The target is a bacterial DUF4242 domain-containing protein.

Target sequence: MAKVLVMRYDKGKVPPSAVTDEFKKTLGGALGKYLEENPQVKFNGLYVNEEGTGICDWEAPDAQAVKKFIDSAGGSYDEIIAVDKLL

Starting minibinder sequence: SRIEREIRGMASELDRLSVELERLRRRPSEEEFRRIASRFESLVNYFERFAEELRREGLSEEERLFLAARIALIRLRILVIRRDIERAAQ

Computed backbone of the complex, before any changes:
Amino acid sequence: MAKVLVMRYDKGKVPPSAVTDEFKKTLGGALGKYLEENPQVKFNGLYVNEEGTGICDWEAPDAQAVKKFIDSAGGSYDEIIAVDKLL
Amino acid sequence: SRIEREIRGMASELDRLSVELERLRRRPSEEEFRRIASRFESLVNYFERFAEELRREGLSEEERLFLAARIALIRLRILVIRRDIERAAQ
Repeated sequence: MAKVLVMRYDKGKVPPSAVTDEFKKTLGGALGKYLEENPQVKFNGLYVNEEGTGICDWEAPDAQAVKKFIDSAGGSYDEIIAVDKLL
Repeated sequence: SRIEREIRGMASELDRLSVELERLRRRPSEEEFRRIASRFESLVNYFERFAEELRREGLSEEERLFLAARIALIRLRILVIRRDIERAAQ
């Protein structure tokens, strides 16, 4: 198990001003289905600034498990990295 | 599949428009702006017809969830590019 971060500096930015309730519901549907089928995966949140630059925080077996979901949902990103929680 | 190819095609065109808008920010040109805006509007019209036709497809529940997510992400990108075009027009 690892902490996995999805990094968005250029690609896949999600500006809050462009996010609707319908967008969140729709993405939540695909996410919910994935989490039901992969109980070892946890989604901890998507955190962005006003430009949509930010991170997506996961617990998963590896970065590939997170990449599989994002690719299935058609998402974009700059990096997906497994990290250590130091503090 | 045909649906996957269509989605990839629209995503690729959005990528190209984004690159061109970034270049336009650095080197303004009214001719290039009009060309980009026209291409963008054509893409939006195509996307809306595609999304409407997709609602009528006989898809499983799982297929609908993931395709809806793909469509929602393209719509988000369209909204972002529209914002960038509006800012470039000022």

All structures and binding changes described here are computational predictions, and none has been confirmed by measurement.

The first design makes the substitutions L65F and A68K in the binder's third helix, and is predicted to bind much more weakly. In the starting sequence, Leu65 lies against the target's Gly29 and Lys33, while Ala68 just grazes the target's Thr26. Both replacements are larger and may crowd this surface, but the model cannot place the variant reliably, so its contacts are unknown.

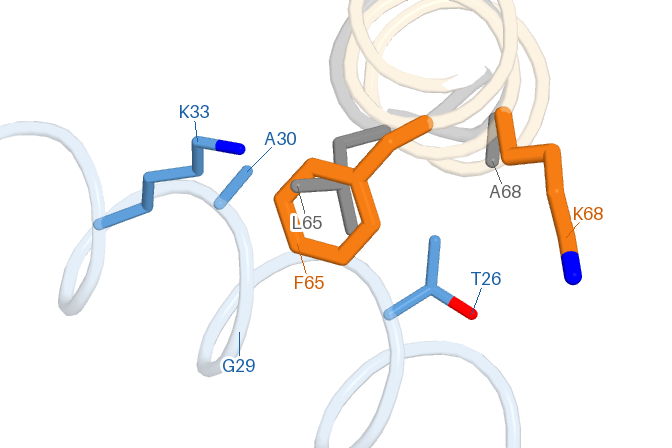
L65F and A68K near the target's Thr26, Gly29, Ala30 and Lys33, with old side chains in gray, new ones in orange and target residues in blue. Dashes in these pictures mark polar contacts in a single prediction; a bond that most other predictions lack is treated as absent in the text.

With F66W and L73A, the modelled interaction gets much weaker. The binder's Phe66 sits among the target's Ala30, Lys33, Phe69 and Ser72, and its Leu73 meets the target's Phe23 and Gly74. No dependable complex emerges. Tryptophan may be too large for the first site, or alanine too small for the second.

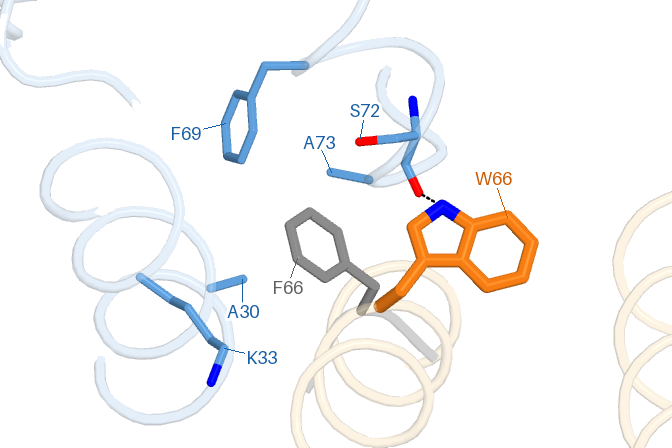
F66W with the target's Ala30, Lys33, Phe69, Ser72 and Ala73.

E62D with L65V is predicted to weaken binding. In the binder's loop, Asp62 gains a salt bridge to the target's Lys33, though like the glutamate it stays near the negative charge of the target's Glu37. Val65 trades the target's Gly29 for Ala30 and keeps Lys33. Elsewhere, the binder's Arg83 gains a hydrogen bond to the target's Ser17, and the binder's Ala69 loses the target's Leu27. The new polar contacts evidently do not offset whatever the pair costs.

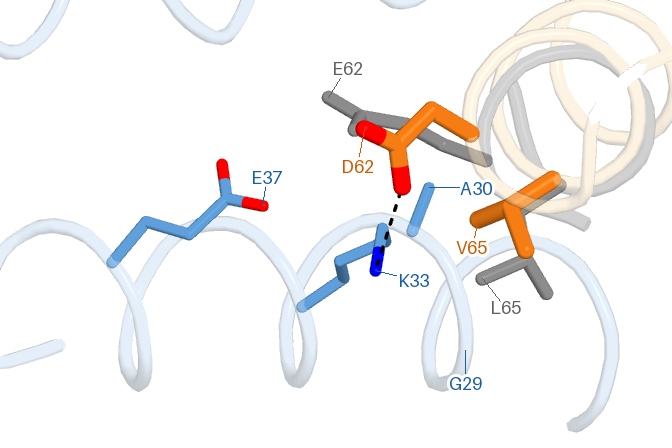
L65V and E62D with the target's Gly29, Ala30, Lys33 and Glu37.

Combining L65I and L73F makes the modelled interaction stronger. Leu73 reaches only the target's Phe23 and Gly74, whereas the new ring also covers Leu27, Ala73 and Gly75. Ile65 moves from the target's Gly29 and Lys33 to Ala30, and the binder's Ala69 again loses the target's Leu27. A broad aromatic face suits a patch of nonpolar side chains and exposed glycine backbone, which plausibly explains the gain, although neither substitution is tested alone. Both are carried forward, and this design becomes the parent sequence.

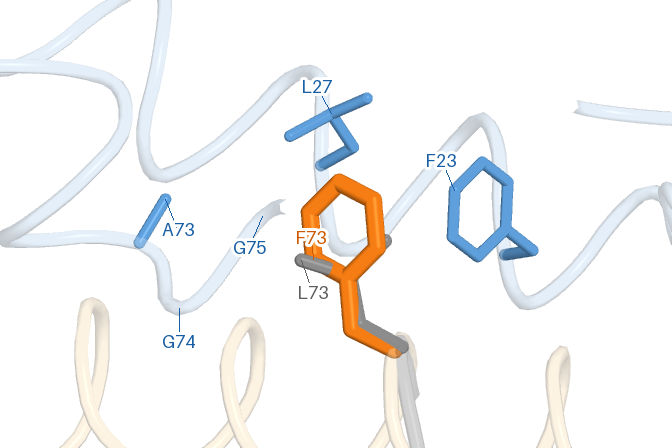
L73F with the target's Phe23, Leu27, Ala73, Gly74 and Gly75.

F66W together with F73S is strongly disfavored by the calculation, which finds no reliable docking. Serine is small and polar, and could hardly replace the binder's Phe73 over the target's Phe23 and Leu27. Tryptophan at binder position 66 is again paired with a loss of bulk at 73, so its own effect remains unclear.

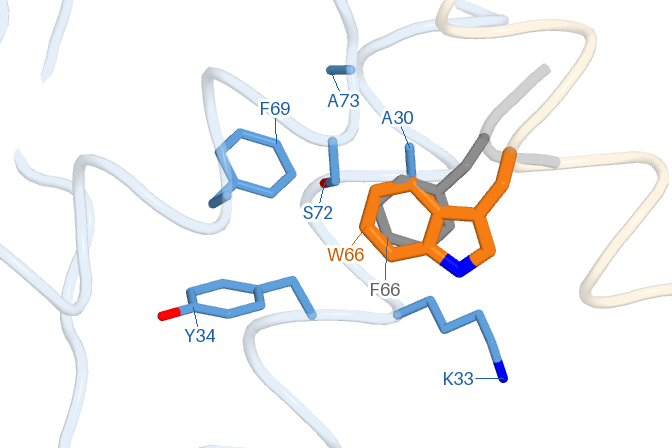
F66W with the target's Ala30, Lys33, Tyr34, Phe69, Ser72 and Ala73.

The design carrying R70Q and R87V is predicted to bind far more weakly than the parent sequence. The binder's Arg70 hydrogen-bonds to the backbone of the target's Asp71 and Ser72 and rests along Ala73 and Gly74, at the end of a helix where exposed carbonyls welcome a positive charge. The binder's Arg87 only brushes the target's Glu51. Both charges are removed together and the variant's placement is uncertain, so the loss cannot be assigned to either.

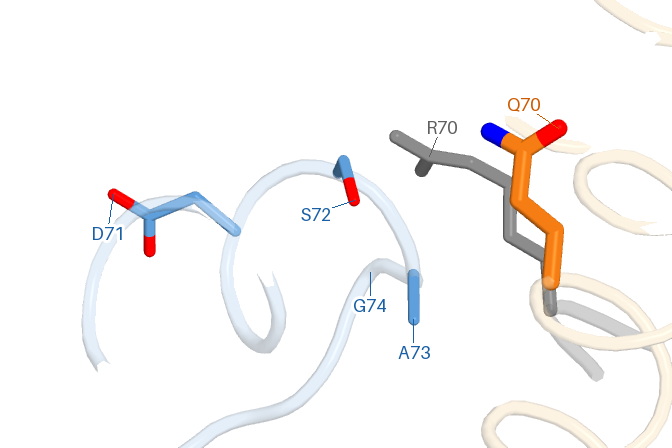
R70Q with the target's Asp71, Ser72, Ala73 and Gly74.

E62M and F66V greatly weaken the modelled interaction. Met62 still lies against the target's Lys33, and it removes the like-charge pairing with Glu37. Val66, however, keeps only a glancing contact with the target's Ser72, giving up Ala30, Lys33 and Phe69. The likely cause is that valine is too short to fill the space the ring occupies.

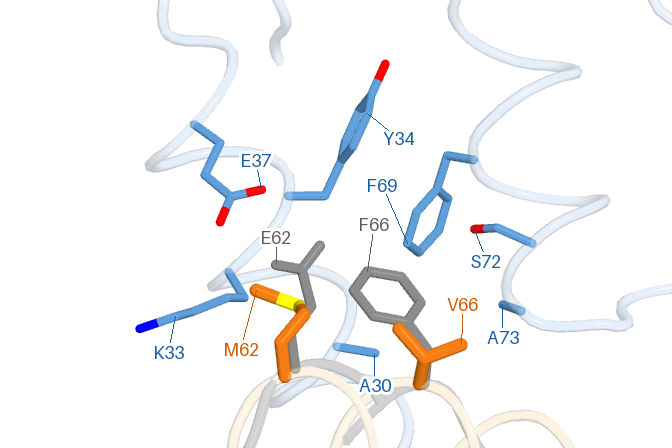
F66V and E62M with the target's Ala30, Lys33, Tyr34, Glu37, Phe69, Ser72 and Ala73.

R70M with L79I leaves predicted binding about the same, and the parent sequence is kept. Met70 loses the arginine's hydrogen bonds to the target's Asp71 and Ser72, retaining the main-chain bond to Ala73. Ile79 touches the target's Ala18 just as leucine does. Meanwhile, the binder's Glu22 and Arg25 reach the target's Lys11, and Arg25 forms a salt bridge with the target's Asp10. These gains may compensate, but in any case the Arg70 side chain is not indispensable.

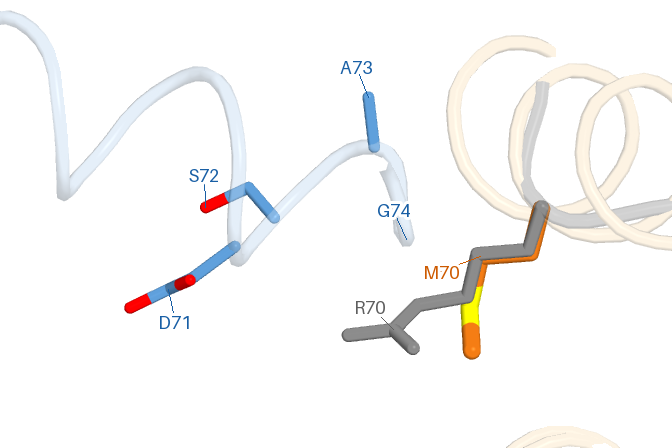
R70M with the target's Asp71, Ser72, Ala73 and Gly74.

Introducing F66T and V80S is predicted to weaken binding sharply. In the parent sequence, Phe66 fills the site by the target's Ala30 and Phe69, and Val80 rests on the target's Pro15. Two nonpolar side chains give way to smaller, hydroxyl-bearing ones, which probably buries less hydrophobic surface. The modelled complex is too uncertain to check this.

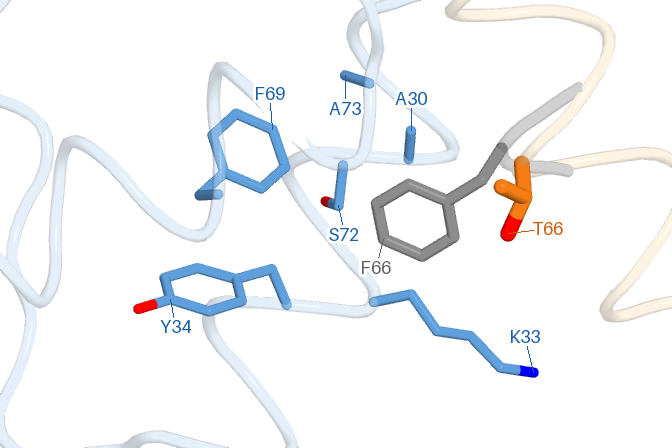
F66T with the target's Ala30, Lys33, Tyr34, Phe69, Ser72 and Ala73.

The calculation disfavors I65Y with I71F. Tyr65 leaves the target's Ala30 for Gly29 and Lys33, while binder position 71 makes no lasting target contact with either side chain. The binder's Glu62 loses the target's Lys33, and its Phe66 gains the target's Ala73. Taken with the L65F design, this suggests that position 65 is a poor place for an aromatic ring, though an indirect effect of Phe71 is possible.

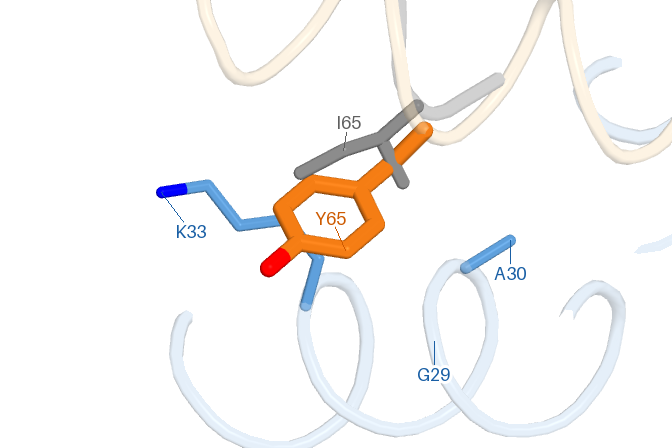
I65Y with the target's Gly29, Ala30 and Lys33.

When E62A is paired with F66H, the modelled interaction gets weaker. Ala62 hardly reaches the target's Lys33, and His66 only skims the target's Ser72. Farther along, the binder's Leu76 loses the target's Val19. Histidine keeps a ring but is smaller and more polar than phenylalanine, so hydrophobic character seems to matter here as well as shape.

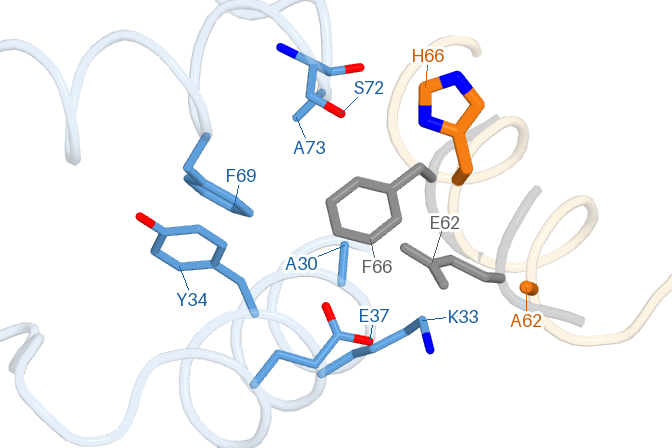
F66H and E62A with the target's Ala30, Lys33, Tyr34, Glu37, Phe69, Ser72 and Ala73.

The design with A69G and L79M is predicted to bind more weakly. The binder's Ala69 sits against the target's Ala73, whereas glycine makes only faint contact with Leu27, Ala73 and Gly74. Met79 keeps the target's Ala18. The binder also shifts: its Glu62 and Ile65 leave the target's Lys33 and Ala30, its Phe66 and Arg70 make new contacts with the target's Gly74, and its Asp15 forms a salt bridge with the target's Lys11. The missing methyl group may help seat the helix, and glycine also tends to destabilize helices.

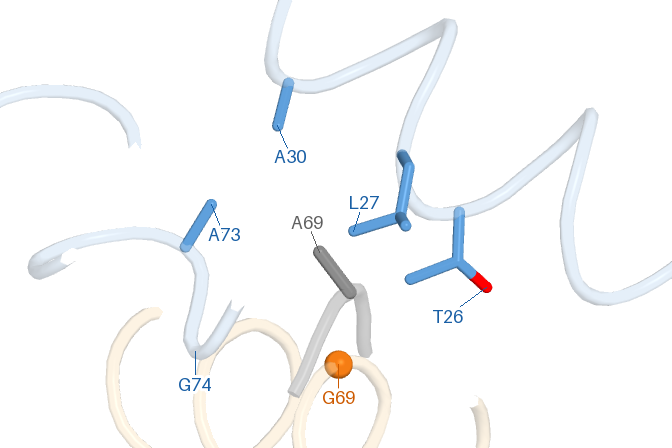
A69G with the target's Thr26, Leu27, Ala30, Ala73 and Gly74.

L76Y plus L79E makes the modelled interaction far weaker, with no trustworthy arrangement of the two proteins. In the parent sequence, Leu76 nestles among the target's Val14, Ala18, Val19 and Phe23, and Leu79 adjoins Ala18. This nonpolar patch probably has little room for tyrosine and little to offer a carboxylate.

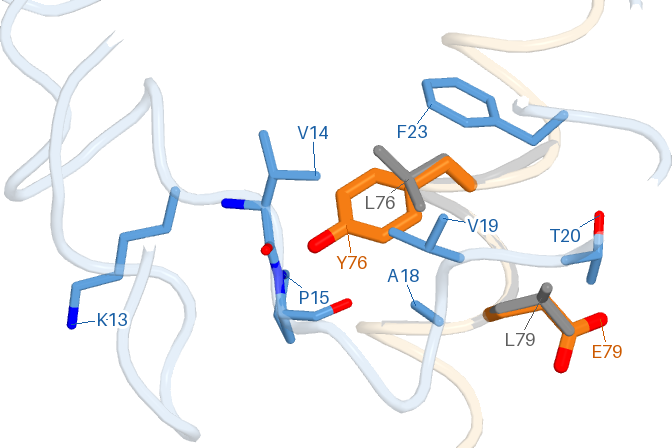
L76Y and L79E laid onto the earlier design's pose, with the target's Lys13, Val14, Pro15, Ala18, Val19, Thr20 and Phe23.

E62R and R70S together are heavily disfavored by the calculation, and the binder's position becomes uncertain. Arginine at 62 could attract the target's Glu37, but would also put a positive charge beside Lys33. Serine at 70 is probably too short to reach the backbone of the target's Asp71 and Ser72. Since the methionine design tolerates losing those bonds, their absence is not a full explanation.

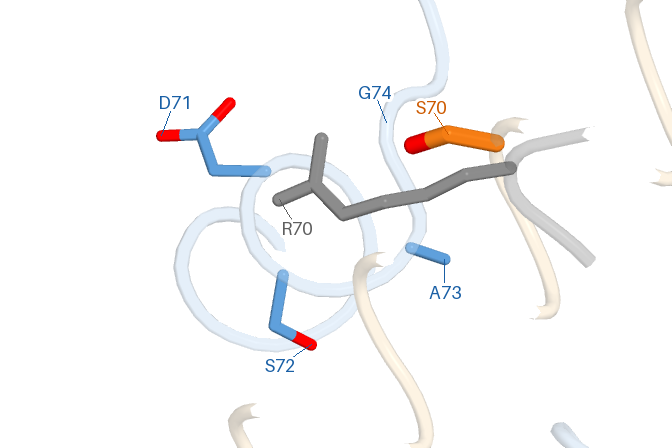
R70S with the target's Asp71, Ser72, Ala73 and Gly74.

With E62A and F73Y, binding is predicted to be much weaker. Alanine trims the binder side chain beside the target's Lys33, while tyrosine adds a hydroxyl to the ring that contacts the target's Phe23 and Leu27. Burying that hydroxyl without a partner could be costly. However, the variant has no well-defined placement, and E62A appears in another disfavored design, so either may contribute.

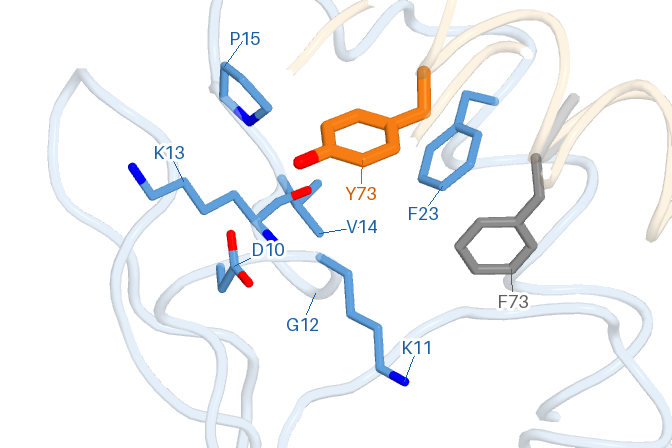
F73Y laid onto the earlier design's pose, with the target's Asp10, Lys11, Gly12, Lys13, Val14, Pro15 and Phe23.

A68T with L79M weakens the modelled interaction. Thr68 makes fuller contact with the target's Thr26 than alanine does, and Met79 adds the target's Thr20 to Ala18. These added contacts do not explain the result. Threonine's poorer fit to a helix or methionine's flexibility might outweigh them.

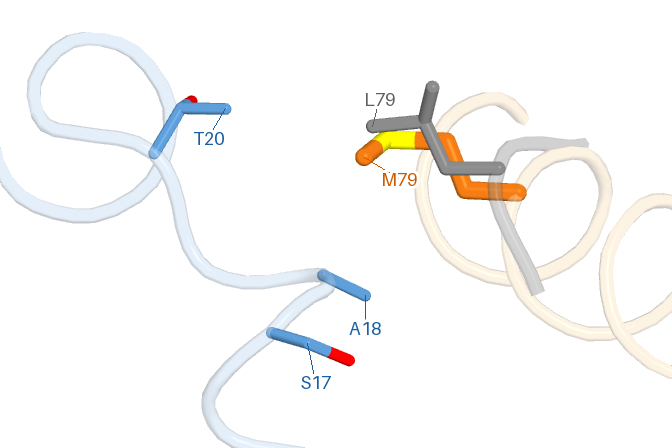
L79M with the target's Ser17, Ala18 and Thr20.

The pair E62D and F73A is predicted to weaken binding greatly, and the model settles on no convincing complex. Aspartate shortens the binder side chain near the target's Lys33, and alanine removes the ring spanning the target's Phe23, Leu27 and Ala73 to Gly75. The ring is the likelier loss, since the earlier Asp62 design still docks and those with a small residue at 73 do not.

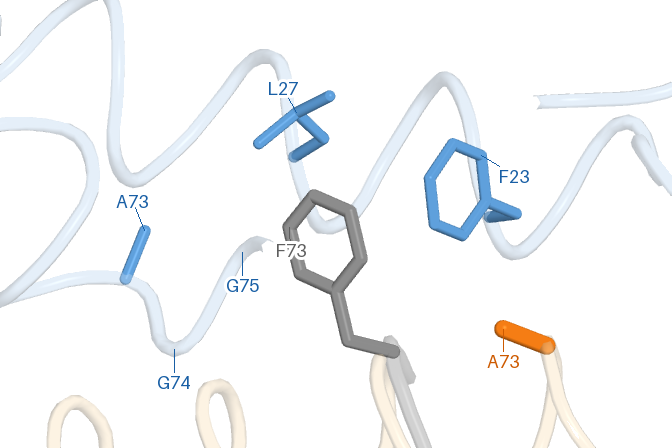
F73A laid onto the earlier design's pose, with the target's Phe23, Leu27, Ala73, Gly74 and Gly75.

E62Q and R83S make little difference to the modelled interaction, so the parent sequence stays. Gln62 removes the charge near the target's Glu37 and only lightly touches that residue and Lys33. Ser83 gives up the arginine's marginal contacts with the target's Pro15, Ser17 and Glu51. Both original side chains appear peripheral here, unless their effects cancel.

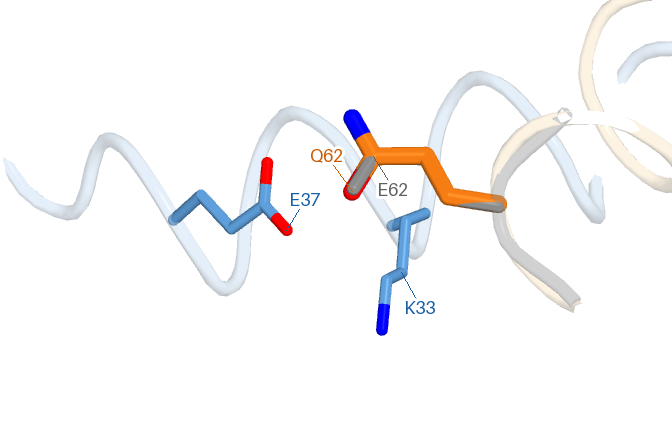
E62Q with the target's Lys33 and Glu37.

The design with S18F and I65P is predicted to bind more tightly. In the binder's first helix, Ser18 has no persistent target contact, but Phe18 reaches the target's Asp10 and Lys11, where a ring can lie along the lysine's aliphatic stem. Pro65 keeps the contact with the target's Ala30, and sits near the start of the third helix, where proline is more easily tolerated. The binder's Phe66 gains the target's Tyr34 and Ala73, and its Glu62 leaves the target's Lys33 and Glu37. Against that, the binder's Leu76 loses the target's Val19, and its Glu22 approaches the like-charged target residue Asp10. Either substitution could account for the gain, and both are carried forward.

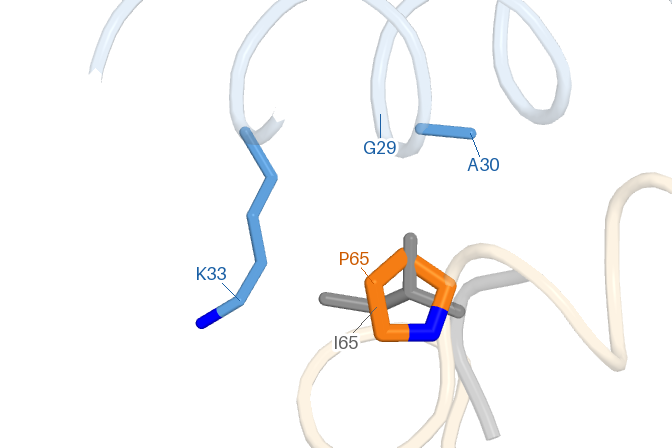
I65P with the target's Gly29, Ala30 and Lys33.

This is the best design overall. It differs from the start by S18F, L65P and L73F, has a confidently modelled interface, and is predicted to bind much more tightly than the starting sequence.

Final sequence: SRIEREIRGMASELDRLFVELERLRRRPSEEEFRRIASRFESLVNYFERFAEELRREGLSEEERPFLAARIAFIRLRILVIRRDIERAAQ

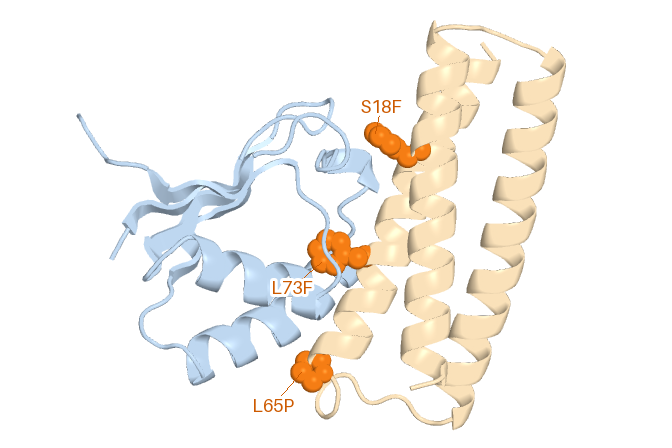
The final complex, with the target in pale blue, the binder in pale orange and side chains that differ from the start as orange spheres.

For this target, the predictions favor a helix with a closely fitted hydrophobic face, though every inference rests on paired substitutions. Two binder phenylalanines appear to carry the interface: Phe66 among the target's Ala30, Lys33, Tyr34 and Phe69, and Phe73 over the target's Phe23, Leu27 and the turn at Gly74. Every design that replaces either ring is disfavored, whether the replacement is smaller, larger or more polar.

Around them, the favored designs keep the binder's Ala69 and Ala72 where the surfaces approach closely, and aliphatic Leu76, Leu79 and Val80 against the target's Pro15, Ala18 and Phe23. Binder position 65 does best with proline or isoleucine against the target's Ala30, and a phenylalanine at binder position 18 extends the interface to the target's Asp10 and Lys11.

Polar contacts seem more negotiable. In the final model, the binder's Arg70 bonds to the target's backbone, its Glu61 to the target's Thr26, and its Arg83 and Arg87 to the target's Glu51, yet designs with Met70, Gln62 or Ser83 hold level. The calculations argue against aromatic rings at binder position 65, glycine at 69, methionine at 79, and polar or charged groups along the hydrophobic face.